# Interface mutations in a nanobody against a Streptomyces RelE/ParE family toxin

Target, a type II toxin-antitoxin system toxin: MTATAPGYTHVFSVEARAEYQGLSPQDRALVDMAVGLLEKDPYPDKGTAPEGPDARRAFINGDLSLRYGVHRHHLVIAEINGRADRDFLFGSDR

Starting nanobody (VHH): QVQLVETGGGLVQPGGSLRLSCTASGFTGDPGYMTWYRQAPGKQRELVAVINPSGSATNYTDSVRGRFTISRDNTKNMVYLQMNSLKPEDTAVYYCNVNSPGSWGQGTQVTVSS

Co-folded model of the target and the binder:
């Protein structure tokens, strides 16, 4: 990061937008909150790891993760991966 | 298997405060993001608050922002929810989740009534 970094705004790739819209309402809310935390700090001490030279993965919970990158002032959400459909169906039984 | 135990609920008057605790066990590795949800009778479970893995940053649903504070103690695998200025619409069973989507504890009942 440079001394002139103004903060980050997120954008979803076409693929990530589609994946987002397929999530349960609860998982979409969680993604929104987690992306907000990544906008504040894209390189936290814990919970993310490099995934190739230009991307990182944020591990939100055991079944939900984001692949993202930082490009100038944007946090680009490239993928949203999870078992959310199965967990949504089974998790609501508890 | 991850096991979650929520405590600290109770009956309180509007304007009162409660502090919920969640003990998590049975997982390995970093606990990840920790969350609180709530479910009122006849409604779907809704996300209330989230805290990042280090505990350095938090986010909240709009209806509780400024009134509730999520925190965590990673040495004990615990997450907390301080609830201030409670309103009748906060009445619900509160659930934590710690890196275990689809696994829920019994929850803890919070009832705000005059």
């Amino acid at each position: 990061m440079t001394a002139t970094a103004p903060g980050y705004t997120h954008v979803f790739s076409v693929e990530a937008r589609a994946e987002y819209q397929g999530l349960s309402p609860q998982d979409r809310a969680l993604v929104d909150m987690a992306v907000g935390l990544l906008e504040k700090d894209p390189y936290p001490d814990k919970g993310t790891a490099p995934e190739g030279p230009d991307a990182r993965r944020a591990f939100i919970n055991g079944d939900l993760s984001l692949r993202y990158g930082v490009h100038r002032h944007h946090l680009v959400i490239a993928e949203i991966n999870g078992r959310a459909d199965r967990d949504f169906l089974f998790g609501s039984d508890r | 298997q991850v096991q979650l135990v929520e405590t600290g609920g109770g009956l309180v008057q509007p304007g009162g405060s409660l502090r919920l605790s969640c003990t998590a066990s049975g997982f390995t590795g970093d606990p990840g993001y920790m969350t609180w949800y709530r479910q009122a009778p006849g409604k779907q479970r809704e996300l209330v608050a989230v805290i990042n893995p280090s505990g350095s940053a938090t986010n909240y649903t709009d209806s509780v922002r400024g009134r509730f504070t999520i925190s965590r103690d990673n040495t004990k695998n615990m997450v907390y929810l301080q609830m201030n200025s409670l309103k009748p619409e906060d009445t619900a069973v509160y659930y934590c989740n710690v890196n275990s989507p689809g696994s829920w504890g019994q929850g803890t009942q919070v009832t705000v009534s005059s």

The site spans the target's helical Ala29, Leu30, Met33 and Leu37, its Lys46–Gly47 loop and its Phe59–Asp63 segment. Numbering is sequential along each chain rather than by antibody convention, and residues belong to the binder unless assigned to the target. All structures and binding outcomes here are predicted, not measured.

## The CDR loops around target Leu37 and Asn61

When Tyr33Val + Pro101Ser is introduced into the starting design, predicted binding is greatly weakened. Tyr33 in CDR1 originally rests against target Leu37, Phe59 and Ile60, and Pro101 in CDR3 against target Asn61 and Asp63. Valine may be too short and serine too flexible, but the mutant cannot be placed reliably.

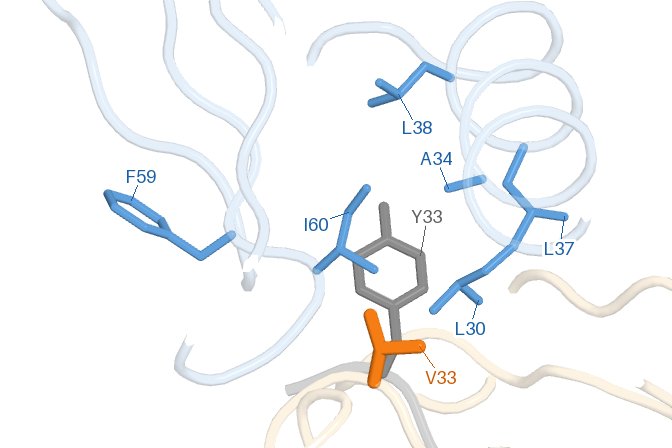
Tyr33Val on the earlier pose, with the old side chain gray, the new one orange and target residues, including Leu37, Phe59 and Ile60, blue. Throughout, dashed lines are the polar contacts of just the one model drawn; only those that persist from model to model count as bonds in the text.

Predicted binding under Tyr33Phe + Ala57Thr + Pro101Ser is severely impaired. Ala57 only grazes target Leu37, and phenylalanine preserves the ring at 33, yet no dependable complex emerges. The recurring Pro101Ser is a suspect, although the lost hydroxyl or the threonine could also matter.

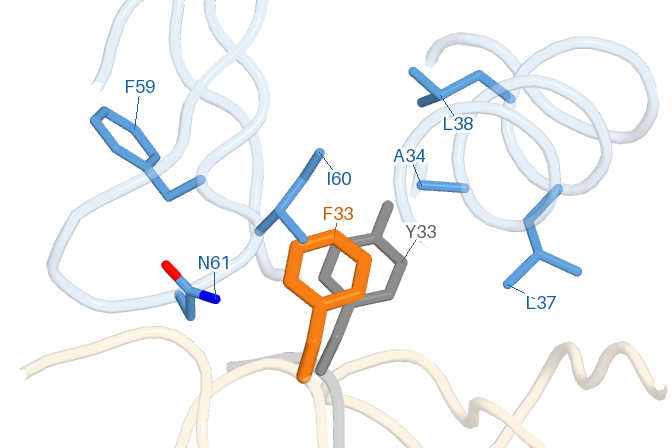
Tyr33Phe on the earlier pose, near target Leu37, Phe59 and Ile60.

For the Asn59Leu + Pro101Lys mutant, the modelled interface binds far worse. Asn59 in CDR2 hydrogen-bonds to the backbone of target Met33, which a leucine side chain cannot do, while lysine removes proline's constraint on CDR3. The new contacts are uncertain.

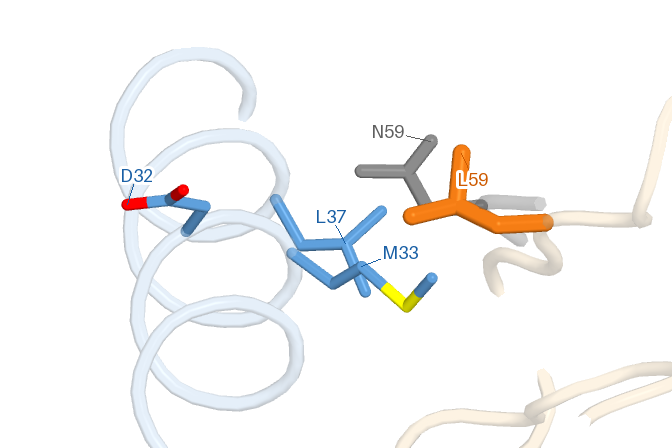
Asn59Leu beside target Asp32, Met33 and Leu37.

Predicted affinity for Asn99Glu + Ser103Tyr declines steeply from the starting design. Asn99 touches target Asn61 and hydrogen-bonds to the backbone of target Gly62, whereas Ser103 has no lasting partner. Losing an amide donor or adding bulk may explain why the mutant finds no clear placement.

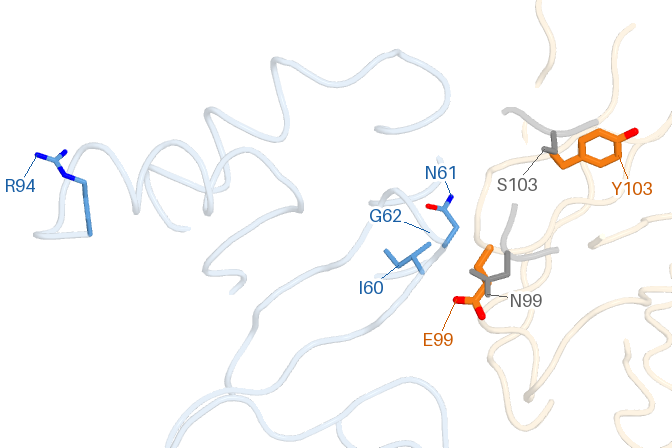
Asn99Glu + Ser103Tyr with target Asn61, Gly62 and Arg94.

When Asn59Ser + Gly102Asp is introduced, computed binding is weakened. Serine may not reach the backbone of target Met33 as asparagine does, and replacing Gly102, which has no stable contact, could restrict the loop. The mutant's geometry is too doubtful to decide.

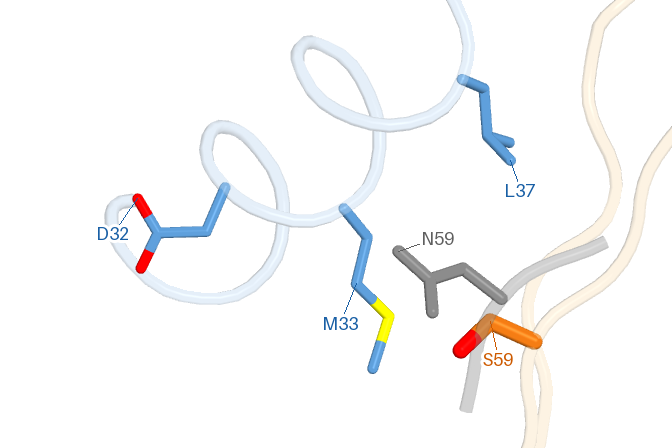
Asn59Ser beside target Asp32, Met33 and Leu37.

Expected binding under Thr58Pro + Pro101Val is impaired. Thr58 only brushes target Leu37 and Lys40, while Pro101 lies against target Asn61 and Asp63. Adding one proline and removing another may reshape both loops, although no trustworthy pose confirms this.

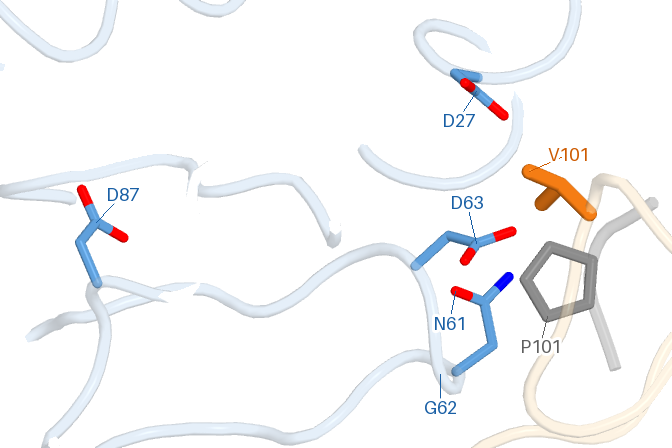
Pro101Val near target Asn61, Gly62 and Asp63.

## CDR2 and the target's Met33–Lys40 helix

For the Val50Ala + Ala57Ser mutant, the modelled interface binds worse. Ala50 still touches target Met33, Ser57 hydrogen-bonds to the backbone of target Leu37, and Ser56 gains a bond to target Asp41. These polar additions apparently fail to offset a smaller hydrophobic side chain at 50, and the starting design is retained.

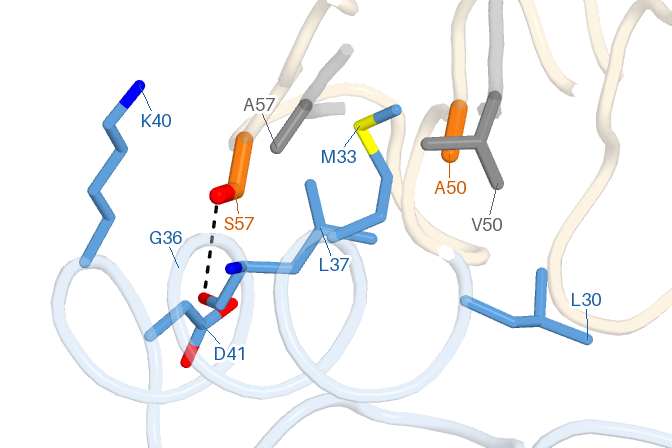
Val50Ala + Ala57Ser with target Met33, Leu37 and Asp41.

Predicted affinity for Asp30Lys + Val50Leu + Asn59Ser improves, making this the best design so far. Lys30 forms a salt bridge with target Asp45, where aspartate had no steady partner. Leu50 extends beyond target Met33 to the target's Ala34, Leu37 and Ile60, and Ser59 still touches that methionine without the hydrogen bond.

The binder also shifts: Ala57 meets target Lys40, Asn99 replaces Tyr33 against target Phe59, and Pro101 leaves target Asn61 and Asp63. Fuller hydrophobic packing and charge pairing plausibly both help, but their contributions cannot be separated.

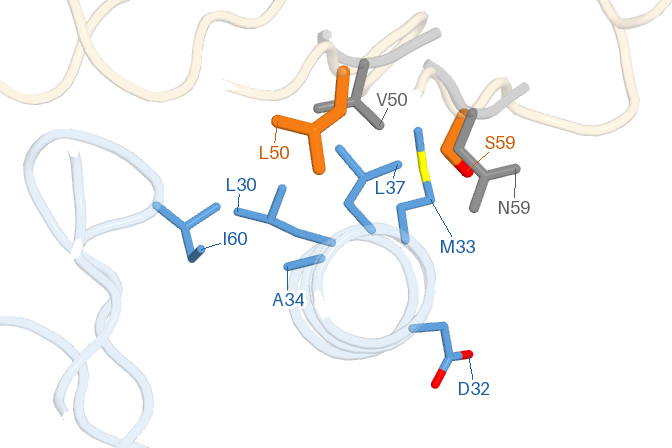
Val50Leu + Asn59Ser with target Met33, Ala34, Leu37 and Ile60.

When Thr28Ser + Pro53Lys + Pro101Arg is added to this design, predicted binding is sharply weakened. Beforehand, the Thr28 backbone bonds to target Lys46, and Pro53 sits against target Pro44 and Lys46. Lysine at 53 could repel that loop, although the mutant has no well-defined placement.

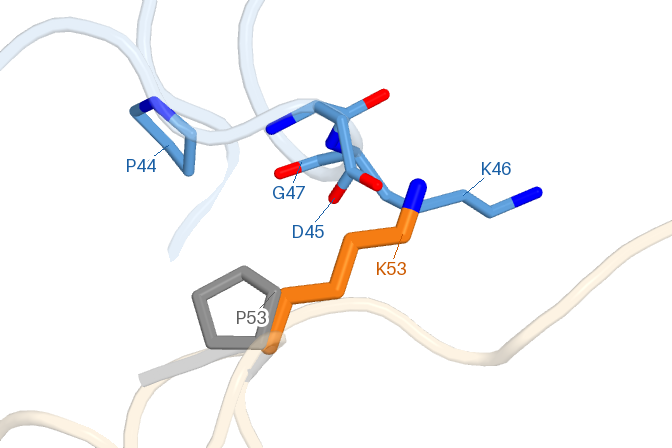
Pro53Lys on the earlier pose, beside target Pro44, Asp45 and Lys46.

Computed binding under Ser56Asp + Ala57Asp is greatly improved, and both mutations are carried forward. Position 56 still lacks a regular partner, and Asp57 lies against target Lys40 as alanine did. The contacts alone do not explain the gain, though attraction to the lysine is plausible.

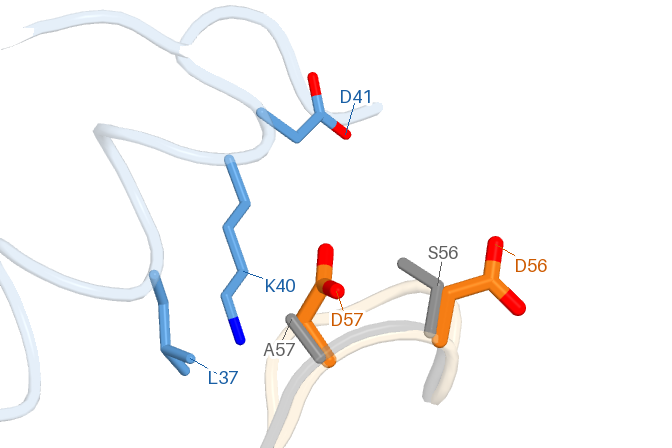
Ser56Asp + Ala57Asp near target Leu37, Lys40 and Asp41.

For the Asp57Tyr + Ser59Ala mutant, the modelled interface binds far worse. The binder relocates: position 57 trades target Lys40 for target Ala78, and position 59 leaves target Met33 to skim target Val11–Ser13. Lys30 and Tyr33 lose target Lys46 and Gly47, respectively, suggesting that the replaced pair helps orient the binder.

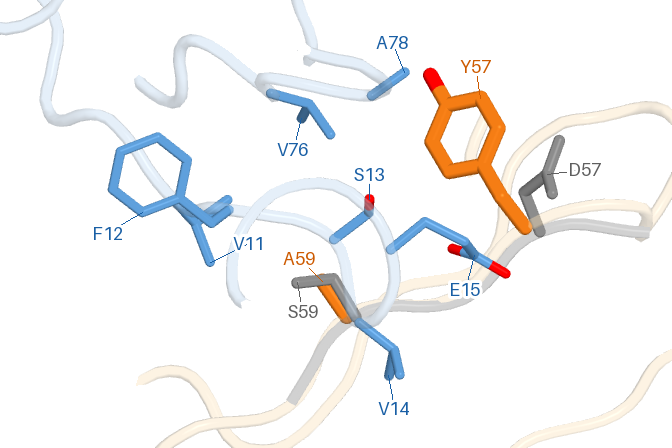
Asp57Tyr + Ser59Ala near target Val11, Phe12, Ser13 and Ala78, with the earlier binder laid onto the new pose.

## CDR3 and the target's Gly62 loop

Predicted affinity for Pro101Trp + Gly102Glu falls far below the best design so far. Pro101 lightly touches target Gly62 and Arg86, and Gly102 target Arg83. Although glutamate could complement these arginines, no credible pose results, perhaps because this turn needs compact residues.

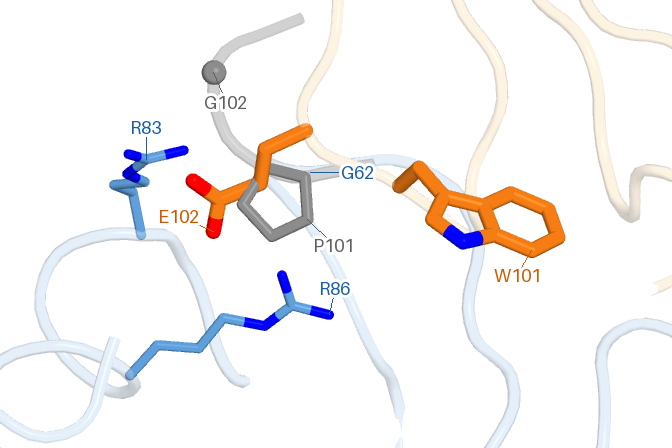
Pro101Trp + Gly102Glu on the earlier pose, with target Gly62, Arg83 and Arg86.

When Asp57Trp + Val98Leu + Pro101His is introduced, expected binding is greatly weakened. Tryptophan removes the negative charge beside target Lys40, and the CDR3 mutations may disturb the backbone pairing of Val98 with target Gly62. The new arrangement is unresolved.

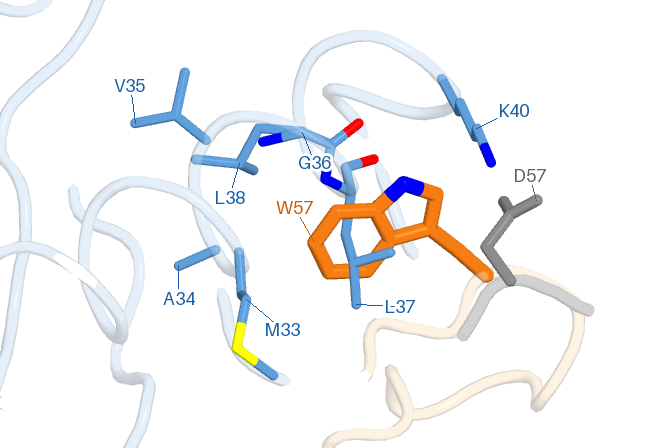
Asp57Trp on the earlier pose, beside target Met33, Leu37 and Lys40.

Predicted binding under Gly29Trp + Asn99Tyr is improved, and both mutations are kept. Tyr99 retains contact with target Phe59 and Asn61 and now leans on target Arg86, hydrogen-bonding to it through the binder backbone. Asn97 gains a bond to the backbone of target Gly62, while target Lys46 loses Lys30 and comes near the like-charged Arg72. Gly29 grazed that lysine and Trp29 has no consistent contact, so the tyrosine's broad ring is the likelier contributor, though it is not tested alone.

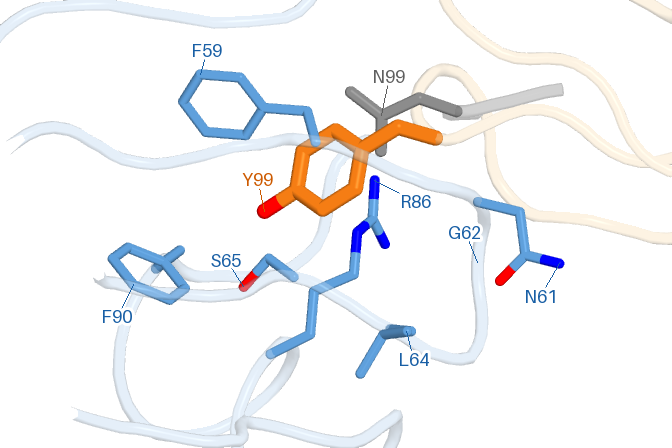
Asn99Tyr with target Phe59, Asn61 and Arg86.

For the Asp57Arg + Tyr99Asp + Gly102Asp mutant, the modelled interface binds far worse. Asp99 forms salt bridges with target Arg86 and Arg94, but the ring is gone and position 102 loses its backbone bond to target Arg83. Arg57 lies against target Lys40, and Asp56 approaches target Asp41. These losses and like-charge pairings may outweigh the new bridges.

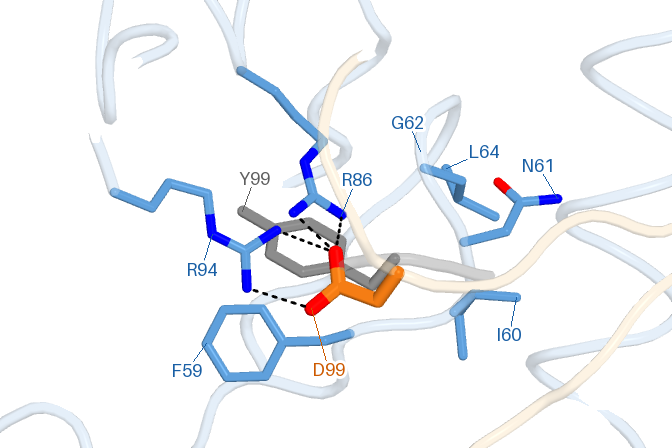
Tyr99Asp with target Phe59, Asn61, Arg86 and Arg94.

Computed affinity for Tyr33Gln + Pro101Arg drops steeply from the best design so far. Glutamine removes a ring that covers target Leu37, Pro44, Gly47 and Ile60. Arginine adds positive charge where the Pro101 backbone bonds to target Arg86. Either could explain the absence of a reliable pose.

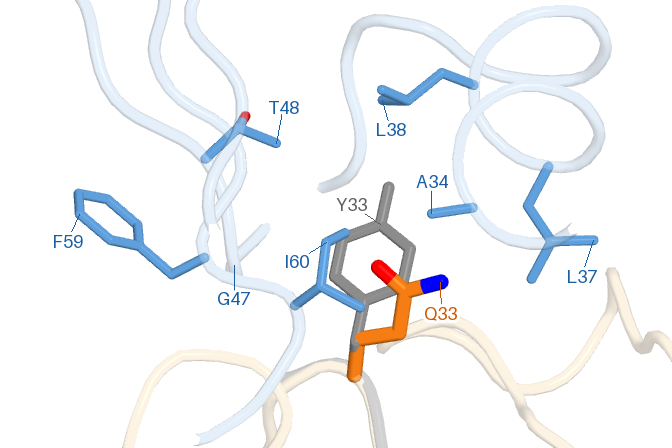
Tyr33Gln on the earlier pose, near target Leu37, Gly47 and Ile60.

## The interface as a whole

The best design overall carries Gly29Trp + Asp30Lys + Val50Leu + Ser56Asp + Ala57Asp + Asn59Ser + Asn99Tyr. It is predicted to bind far better than the starting design, through a confidently modelled interface.

Final sequence: QVQLVETGGGLVQPGGSLRLSCTASGFTWKPGYMTWYRQAPGKQRELVALINPSGDDTSYTDSVRGRFTISRDNTKNMVYLQMNSLKPEDTAVYYCNVYSPGSWGQGTQVTVSS

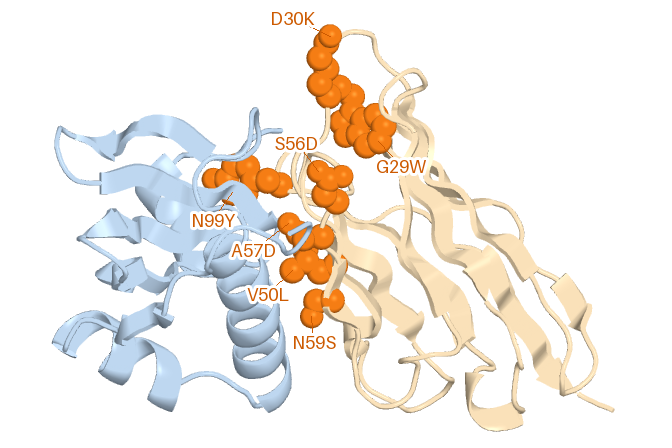
The final complex, with the target pale blue, the binder pale orange and the mutated side chains as orange spheres.

The predictions favor a hydrophobic center, with Tyr33, framework Leu47 and Leu50 covering the target helix around Met33 and Leu37. At its edges they favor Pro53 against target Pro44 and Lys46, and an acidic 56–57 pair near target Lys40, while accepting serine at 59. Thr35 and Tyr37 supply hydrogen bonds to target Asn61, and Asn97 and Val98 to target Gly62. An aromatic residue at 99 suits target Phe59 and Arg86, with Pro101 and Gly102 presenting backbone to target Arg86 and Arg83.

The predictions disfavor mutants that shrink position 50, put bulky or basic residues at 57, make 99 acidic, or replace Tyr33, Pro101 or Gly102. Each of these changes occurs alongside others, so the individual preferences remain inferences. Extra hydrogen bonds or salt bridges do not ensure better predicted binding when packing is given up.